# Shaping a minibinder against the chaperone HdeA

The target is the acid stress chaperone HdeA from Rhodospirillales, or possibly one domain of it: MSKSIVTRLAAAALVTGSVLGTAGLAAAQDMNAMYSQYHQAIRAAEVCRDMKLDPATWSKVSTYIDQKINYEIPAGQRLTLIEAAKTDTRVLVEKKGCDSEDVGALLGLYDSELASL

The starting design is a 91-residue minibinder: MSSEELRAELRRILRLIKSFFRKLKAAEDDPEMRFYIKYQQKGLIQEARKAAEENPDTEDAQKMLDDLLEEAKEFAKEQGFEKVFEELESN

In silico complex, binder last:
């Protein structure tokens, strides 16, 4: 079957995202990025504003964020993303400072979507 | 999904639950991280329940779930988290 090479194009899509998965892979990466960004926003607020959130607030923000991603990220991956977001935000703040444009965008996200929960 | 697929999925979830108890032990001085770890462990338990519920015709689906929960409970007890697991399971 000489078409196995052409099926490799489709199977390459299957391997990297499959025929279905090109759109699905992009959507999954958007969800992961969104999840990470929310947790980066929380961490930026904690670090840059010396905020101490309480368990009730942690619960509210976690529920809000999971609803935004329609619970489509598995719990194991979510924890990995939270761990990375804490580290990445710490590094970002140390490198660029709380007054930087990048950190300001995270604080803006916190203010617009999370602060009133 | 088939019995083999369901069993594999539940074993994957169990390994993650155990891994998260180890992370919980390592995070004893970080209350926020401990909250997120427990929150996600609750999600893992819910994923296991959903997998079994969505496959009611799979032979032994409920038994596979019961075995998972019992093994997770015994591991939690060994790690000093029996009460934590009881809270996660009931909520």
């Amino acid at each position: 079957m000489s078409k196995s090479i052409v099926t490799r194009l489709a199977a390459a899509a299957l391997v990297t995202g499959s025929v279905l998965g090109t759109a699905g892979l992009a959507a999954a990466q958007d969800m992961n990025a969104m999840y990470s960004q929310y947790h980066q926003a929380i961490r930026a607020a904690e670090v840059c504003r010396d905020m101490k959130l309480d368990p009730a607030t942690w619960s509210k923000v976690s529920t809000y964020i999971d609803q935004k991603i329609n619970y489509e990220i598995p719990a194991g991956q979510r924890l990995t993303l939270i761990e990375a977001a804490k580290t990445d935000t710490r590094v970002l703040v140390e490198k660029k400072g709380c007054d930087s444009e990048d950190v300001g965008a995270l604080l803006g996200l916190y203010d617009s979507e999370l602060a009133s929960l | 999904m088939s019995s083999e697929e369901l069993r594999a999925e539940l074993r994957r979830i169990l390994r993650l639950i155990k891994s998260f108890f180890r992370k919980l032990k390592a995070a004893e001085d970080d209350p926020e991280m401990r909250f997120y770890i427990k929150y996600q462990q609750k999600g893992l338990i819910q994923e296991a329940r959903k997998a079994a519920e969505e496959n009611p015709d799979t032979e032994d689906a409920q038994k596979m779930l019961d075995d998972l929960l019992e093994e997770a409970k015994e591991f939690a007890k060994e790690q000093g988290f029996e009460k934590v697991f009881e809270e996660l399971e009931s909520n």

The site is mostly helical. One side centers on the target's W58, with P55, S59 and S62 nearby. On the other, the target's small A75 and G76 lead to its hydrophobic L79 and I82, flanked by charged R78, E83 and K86. The binder meets this surface with helix 1, helix 2 and the loop between them.

All structures and binding effects described here are computed, not measured. Each trial mutates the running best, initially the starting design, and is judged against it.

## The ends of helix 2

Trial 1 makes P31→E and I45→L, and predicted affinity rises. Near the start of helix 2, the binder's P31 only grazes the target's W58, whereas glutamate rests against it, perhaps because the longer side chain reaches the ring more easily. Binder position 45 has no lasting contact before or after, but its share of the gain cannot be separated out. Both mutations carry forward.

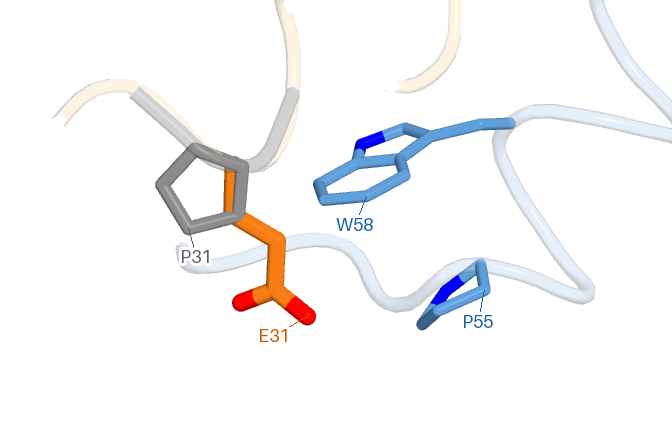
P31→E beside the target's P55 and W58, with the old side chain in gray, the new one in orange and target residues in blue. In every panel, a dashed line is a polar contact in that particular model; some don't hold up in repeat predictions, and the text doesn't count them.

## Helix 1, the loop and the residues facing L79 and W58

Trial 2 pairs K23→L with E31→Q. The modelled interaction gets much weaker. In the running best, K23 of helix 1 lies against the target's L79 and forms a salt bridge with its E83, while the binder's E31 touches W58. The variant has no reliable binding position. Leucine is hydrophobic like lysine's stem but cannot pair with an acid, which may contribute.

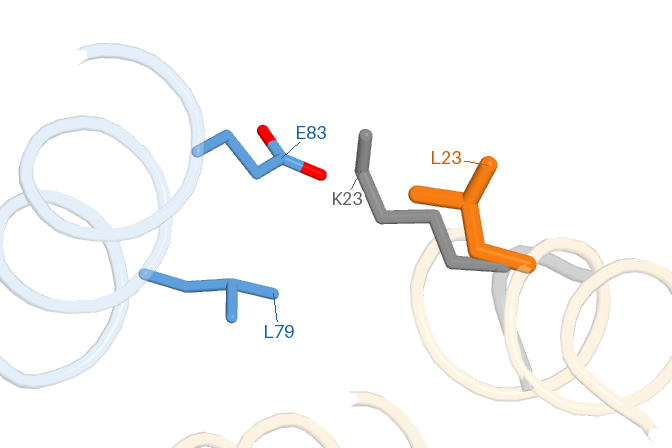
K23→L overlaid on the earlier pose, near the target's L79 and E83.

In trial 3, K23→Q, E32→T and L44→H are together predicted to be strongly deleterious. The binder loses the charge that pairs with the target's E83, shortens a side chain lying on W58, and puts a polar ring where leucine meets A75. Any of these could explain why no convincing complex emerges.

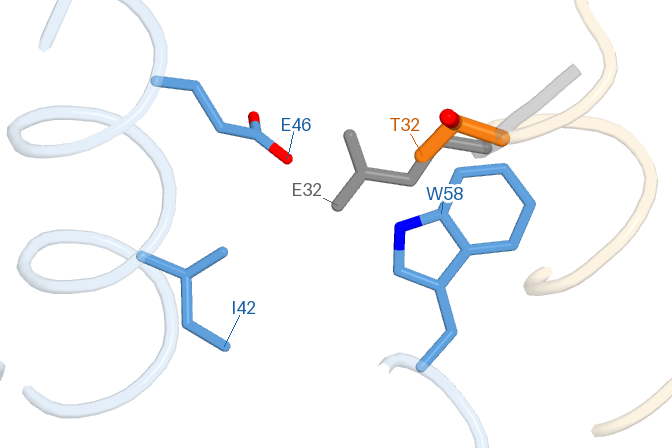
E32→T overlaid on the earlier pose, among the target's I42, E46 and W58.

Trial 4 introduces F20→R and M33→G, and predicted affinity falls sharply. The binder's F20 and M33 both cover the target's L79, with M33 also reaching I82 and E83. The variant's placement is uncertain. Arginine brings charge to a hydrophobic patch, while glycine removes a side chain and may loosen helix 2.

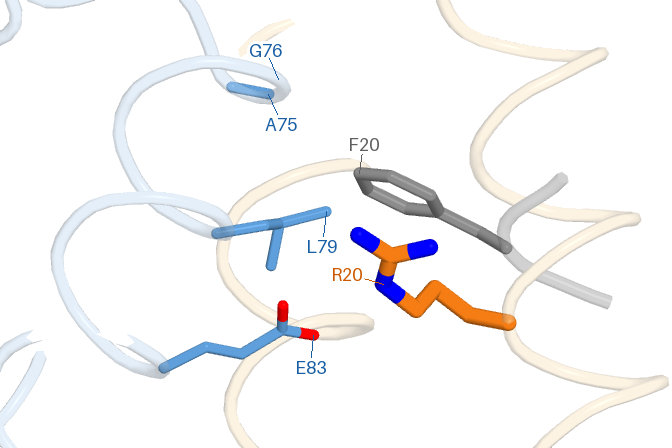
F20→R with the target's A75, G76, L79 and E83.

Trial 5, D30→K with E31→Q, is predicted to destabilize the complex greatly. D30 in the binder's loop forms a salt bridge with the target's K86, so lysine plausibly turns attraction into repulsion. With no dependable model of the bound variant, a cost from altering E31 beside the target's W58 also remains possible.

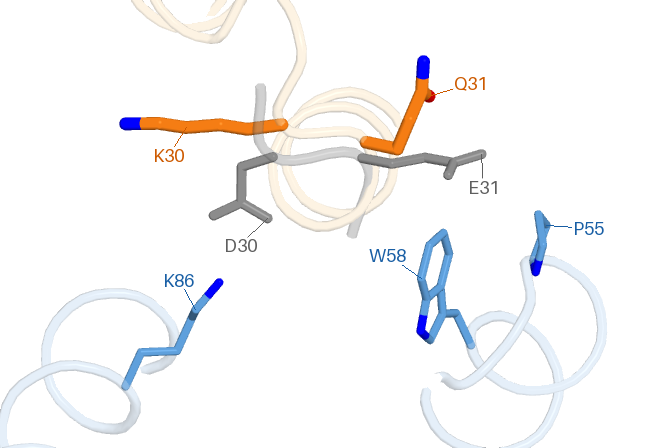
D30→K and E31→Q overlaid on the earlier pose, with the target's P55, W58 and K86.

With K23→M and F35→Y in trial 6, the modelled interaction gets far weaker, and the binder finds no clear seat. Methionine mimics lysine's long stem but offers the target's E83 no charge. The binder's F35 lies against W58 and S59 of the target, where an added hydroxyl may be hard to accommodate. The trial 1 design remains the running best.

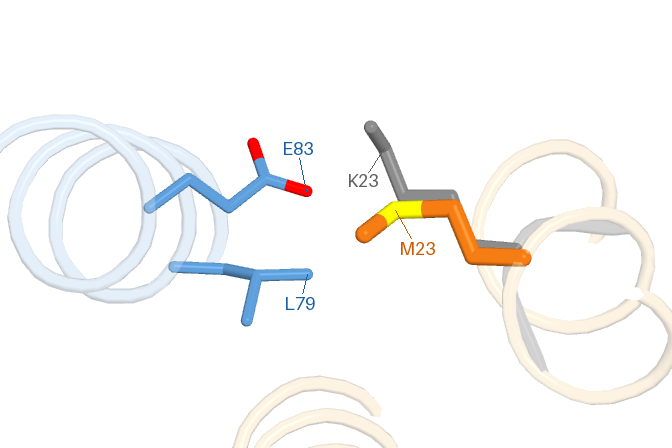
K23→M overlaid on the earlier pose, beside the target's L79 and E83.

## The middle of helix 2 and the surface from A75 to K86

Trial 7 combines Y36→L, L44→S and K50→Q. Predicted affinity rises. In helix 2, Y36 touches the target's H39 and I82, while the smaller leucine touches W58 and I82. Serine at binder position 44 keeps only a glancing contact with A75, and position 50 makes no persistent contact in either form.

Contacts also shift elsewhere. The binder's L16 gains the target's G76, F20 gains A75, and E32 takes over from D30 as the partner of the target's K86. Meanwhile the binder's E31 leaves W58, and M33 leaves I82. Less bulk may let the helices settle differently, though no single mutation can be credited. All three are kept.

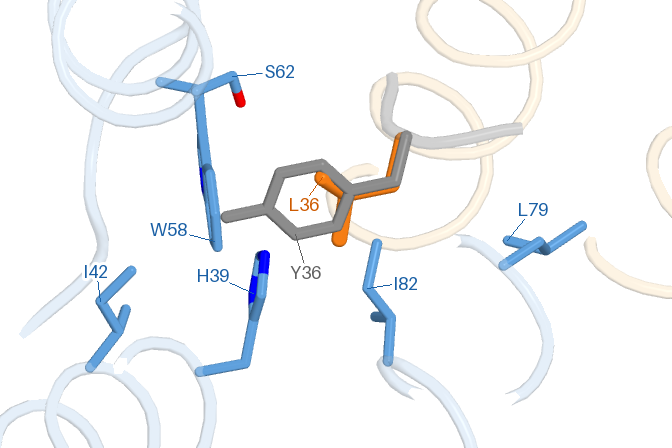
Y36→L among the target's H39, I42, W58, S62, L79 and I82.

Trial 8 makes F20→M and E47→D, a pair predicted to be strongly deleterious. The binder's F20 spans the target's A75, G76 and L79, but methionine here holds only L79. E47 in helix 2 hydrogen-bonds to the backbone of A75, whereas aspartate makes no lasting contact. It has the same charge but is one carbon shorter, so it probably cannot reach.

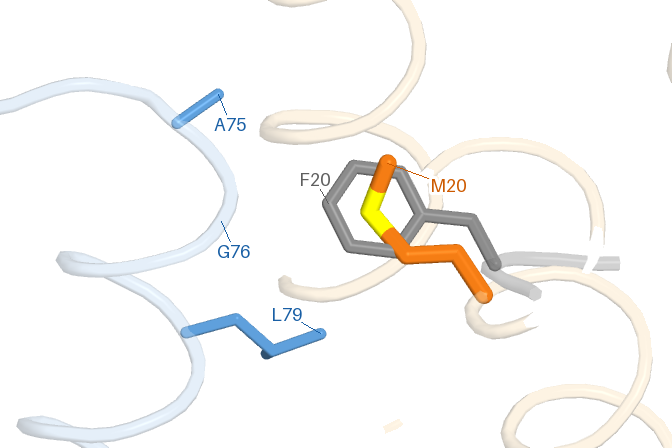
F20→M beside the target's A75, G76 and L79.

After K23→E and E32→A in trial 9, predicted affinity falls steeply, and the bound arrangement is unresolved. The first mutation sets an acid opposite the target's acidic E83. The second removes the binder's salt bridge to K86 and hydrogen bond to W58. It also removes a negative charge near the target's E46, but any relief is apparently outweighed.

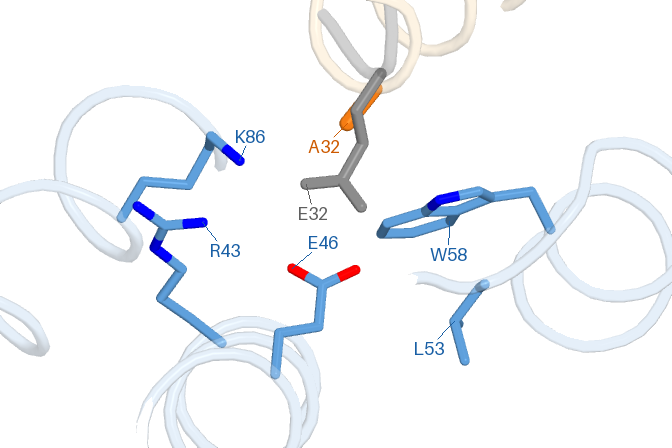
E32→A overlaid on the earlier pose, with the target's E46, W58 and K86.

Trial 10 joins L16→V with F20→M in helix 1, and the modelled interaction gets stronger. Valine only skims the target's G76, where leucine sits against it. Methionine keeps A75 and L79 but gives up G76. The binder's K23 adds packing against E83, while its M33 loses L79.

These contacts do not clearly explain the gain. The result does show that M20 can be accommodated, at least beside V16, which points toward E47→D as the liability in trial 8. This variant becomes the running best.

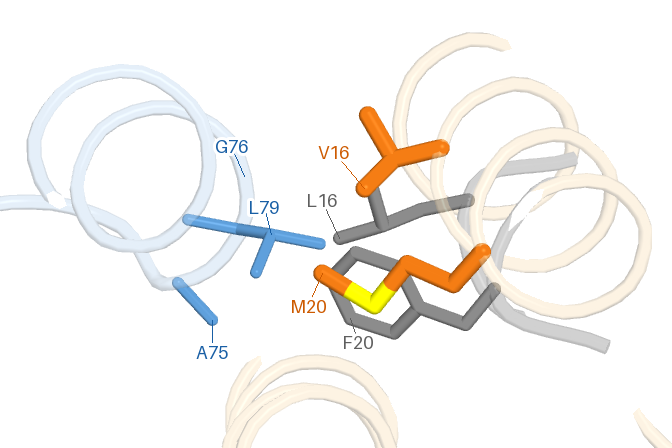
L16→V and F20→M with the target's A75, G76 and L79.

## The charged rim at R78, E83 and K86

Trial 11 brings R12→Q, E32→I and I37→Q, which are predicted to destabilize the complex severely. The binder's R12 has no regular target partner. Isoleucine cannot reproduce E32's polar bonds to the target's W58 and K86, and glutamine puts an amide where I37 covers L79. Both swaps look chemically mismatched, although the variant cannot be placed well enough to check.

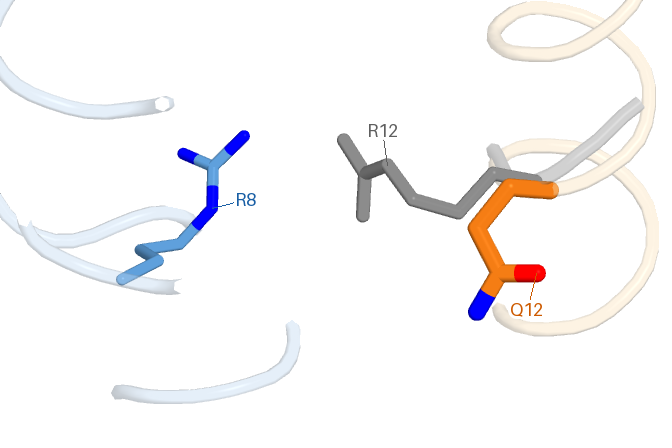
R12→Q overlaid on the earlier pose, near the target's R8.

In trial 12, with E32→R and E47→R, predicted affinity falls a long way. In the running best, E32 pairs with the target's K86. The binder's E47 now pairs with R78, as well as touching P74 and bonding to the A75 backbone. Arginines would face positive charges at both sites, a likely reason that no trustworthy complex results.

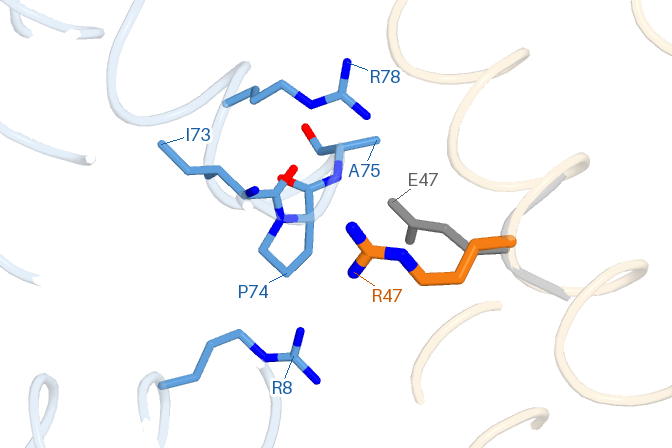
E47→R overlaid on the earlier pose, by the target's P74, A75 and R78.

Trial 13 tests V16→L and K23→Y. The modelled interaction gets much weaker, with no settled binding mode. Leucine occupies the spot beside the target's G76 in earlier running bests, so tyrosine is the likelier cause. Its rigid, neutral ring is a poor substitute for a flexible lysine that lies along the target's L79 and pairs with E83.

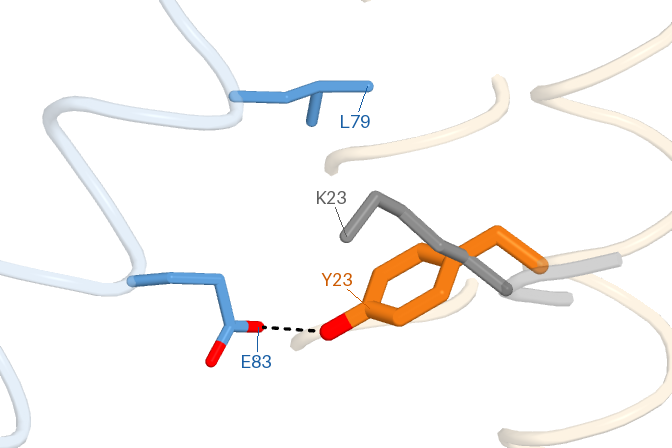
K23→Y next to the target's L79 and E83.

## The central groove and its borders

Trial 14 changes consecutive residues of helix 2 through F35→Y, L36→Y and I37→L. The set is predicted to be highly deleterious. Beforehand, the binder's F35 rests on the target's P55 and W58, L36 on W58, and I37 on L79. The variant's position is ill defined, but added bulk and hydroxyls around W58, or altered branching at L79, could spoil a close fit.

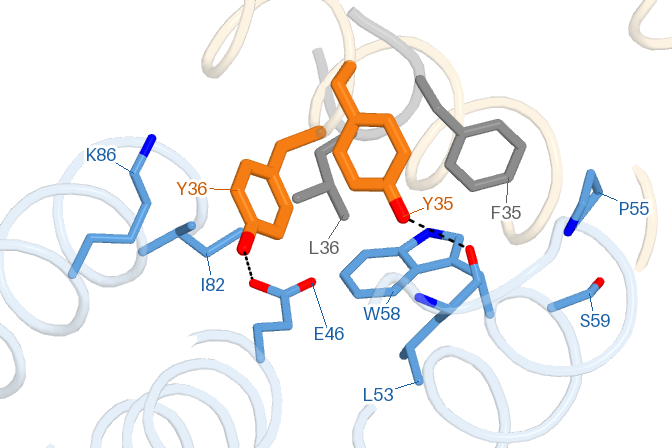
The binder's F35→Y and L36→Y near the target's P55, W58, S59 and I82.

For trial 15, V16→I with K23→G, predicted affinity falls heavily and no reliable docking remains. Isoleucine is a modest change at a position that only brushes the target's G76. Glycine removes the whole side chain that meets L79 and E83 and tends to weaken helices, making it the more plausible cause.

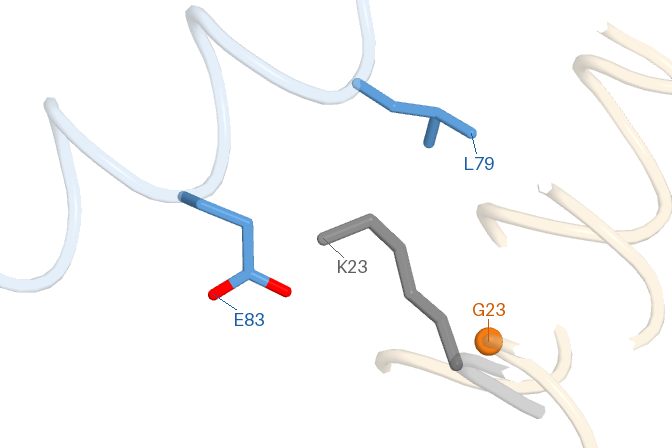
K23→G with the target's L79 and E83.

Trial 16 applies L36→A, Q40→I and S44→V, and the modelled interaction gets far weaker. The binder's Q40 hydrogen-bonds to the target's Y35 and R78 while lying against R78 and L79, and an isoleucine side chain cannot make those bonds. Alanine offers W58 less surface, and valine adds a branch near A75 and G76. The variant's geometry is too uncertain to separate these effects.

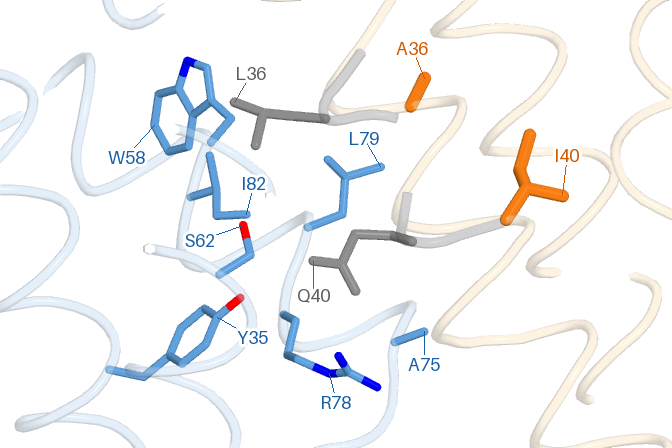
Q40→I and L36→A overlaid on the earlier pose, with the target's Y35, W58, R78 and L79.

The mutations of trial 17, K23→P and E32→I, are predicted to destabilize the complex greatly. They remove the charged partners of the target's E83 and K86, along with the hydrogen bond to W58, and the binder has no well-defined place on the target. Proline, which lacks a backbone amide hydrogen, may also distort helix 1.

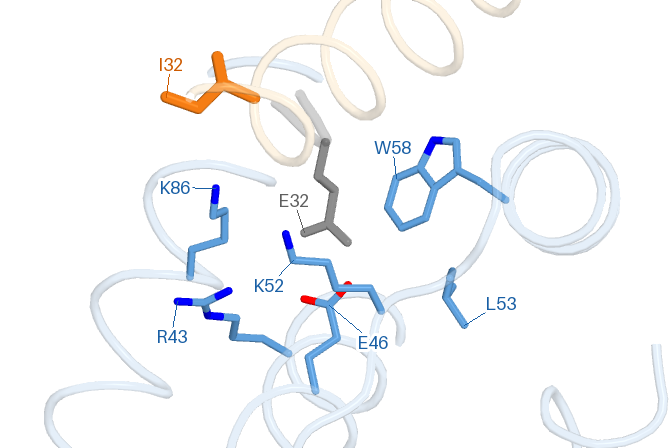
E32→I among the target's R43, E46, W58 and K86.

Trial 18 makes V16→D and L36→A. Predicted affinity falls, though less steeply than in trial 17. Aspartate still skims the target's G76 and alanine still touches W58, but the binder's Q40 loses its hydrogen bond to R78. Thinner packing or the new charge might be responsible. Because a bound arrangement survives with A36, the larger loss in trial 16 probably involves Q40→I or S44→V.

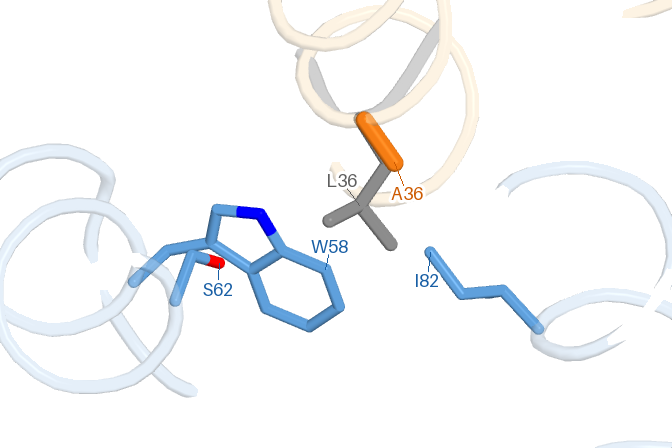
L36→A beside the target's W58, S62 and I82.

## The interface as a whole

The overall best is the trial 10 design, with predicted affinity far above that of the start. It carries L16→V, F20→M, P31→E, Y36→L, L44→S, I45→L and K50→Q.

Its sequence is: MSSEELRAELRRILRVIKSMFRKLKAAEDDEEMRFLIKYQQKGSLQEARQAAEENPDTEDAQKMLDDLLEEAKEFAKEQGFEKVFEELESN

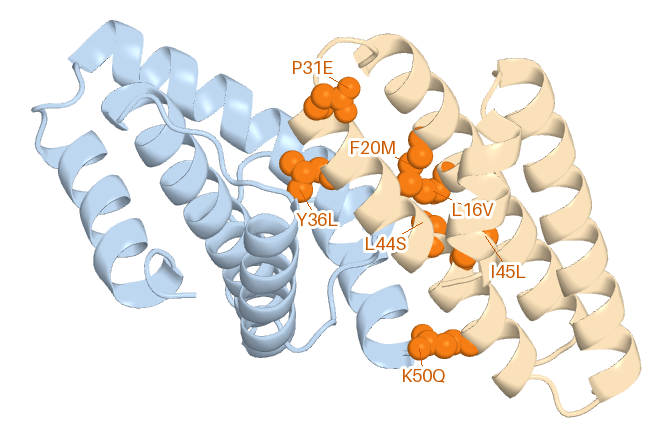
The final complex, with the target in pale blue, the binder in pale orange and side chains that differ from the start as orange spheres.

The predictions favor hydrophobic cover for two patches of the target: the binder's F35 and L36 on W58, and its M20 and I37 on L79, with M33 alongside against E83 and K86. Bigger is not necessarily better, since the favored combinations shrink binder positions 16, 20, 36 and 44.

Around this center, they favor polar side chains with matching charge and enough reach. The binder's K23 pairs with the target's E83, its E32 with K86 and W58, its Q40 with Y35 and R78, and its E47 with R78 and the A75 backbone. Every variant that replaces K23 or E32 has much lower predicted affinity, even though E32 lies near the target's acidic E46.

The predictions argue against neutralizing or reversing these charges, shortening E47, making Q40 hydrophobic, adding polar groups to the hydrophobic patches, or placing glycine or proline in the contacting helices. Since every trial changes several residues, support is firmer for this overall pattern than for any single substitution.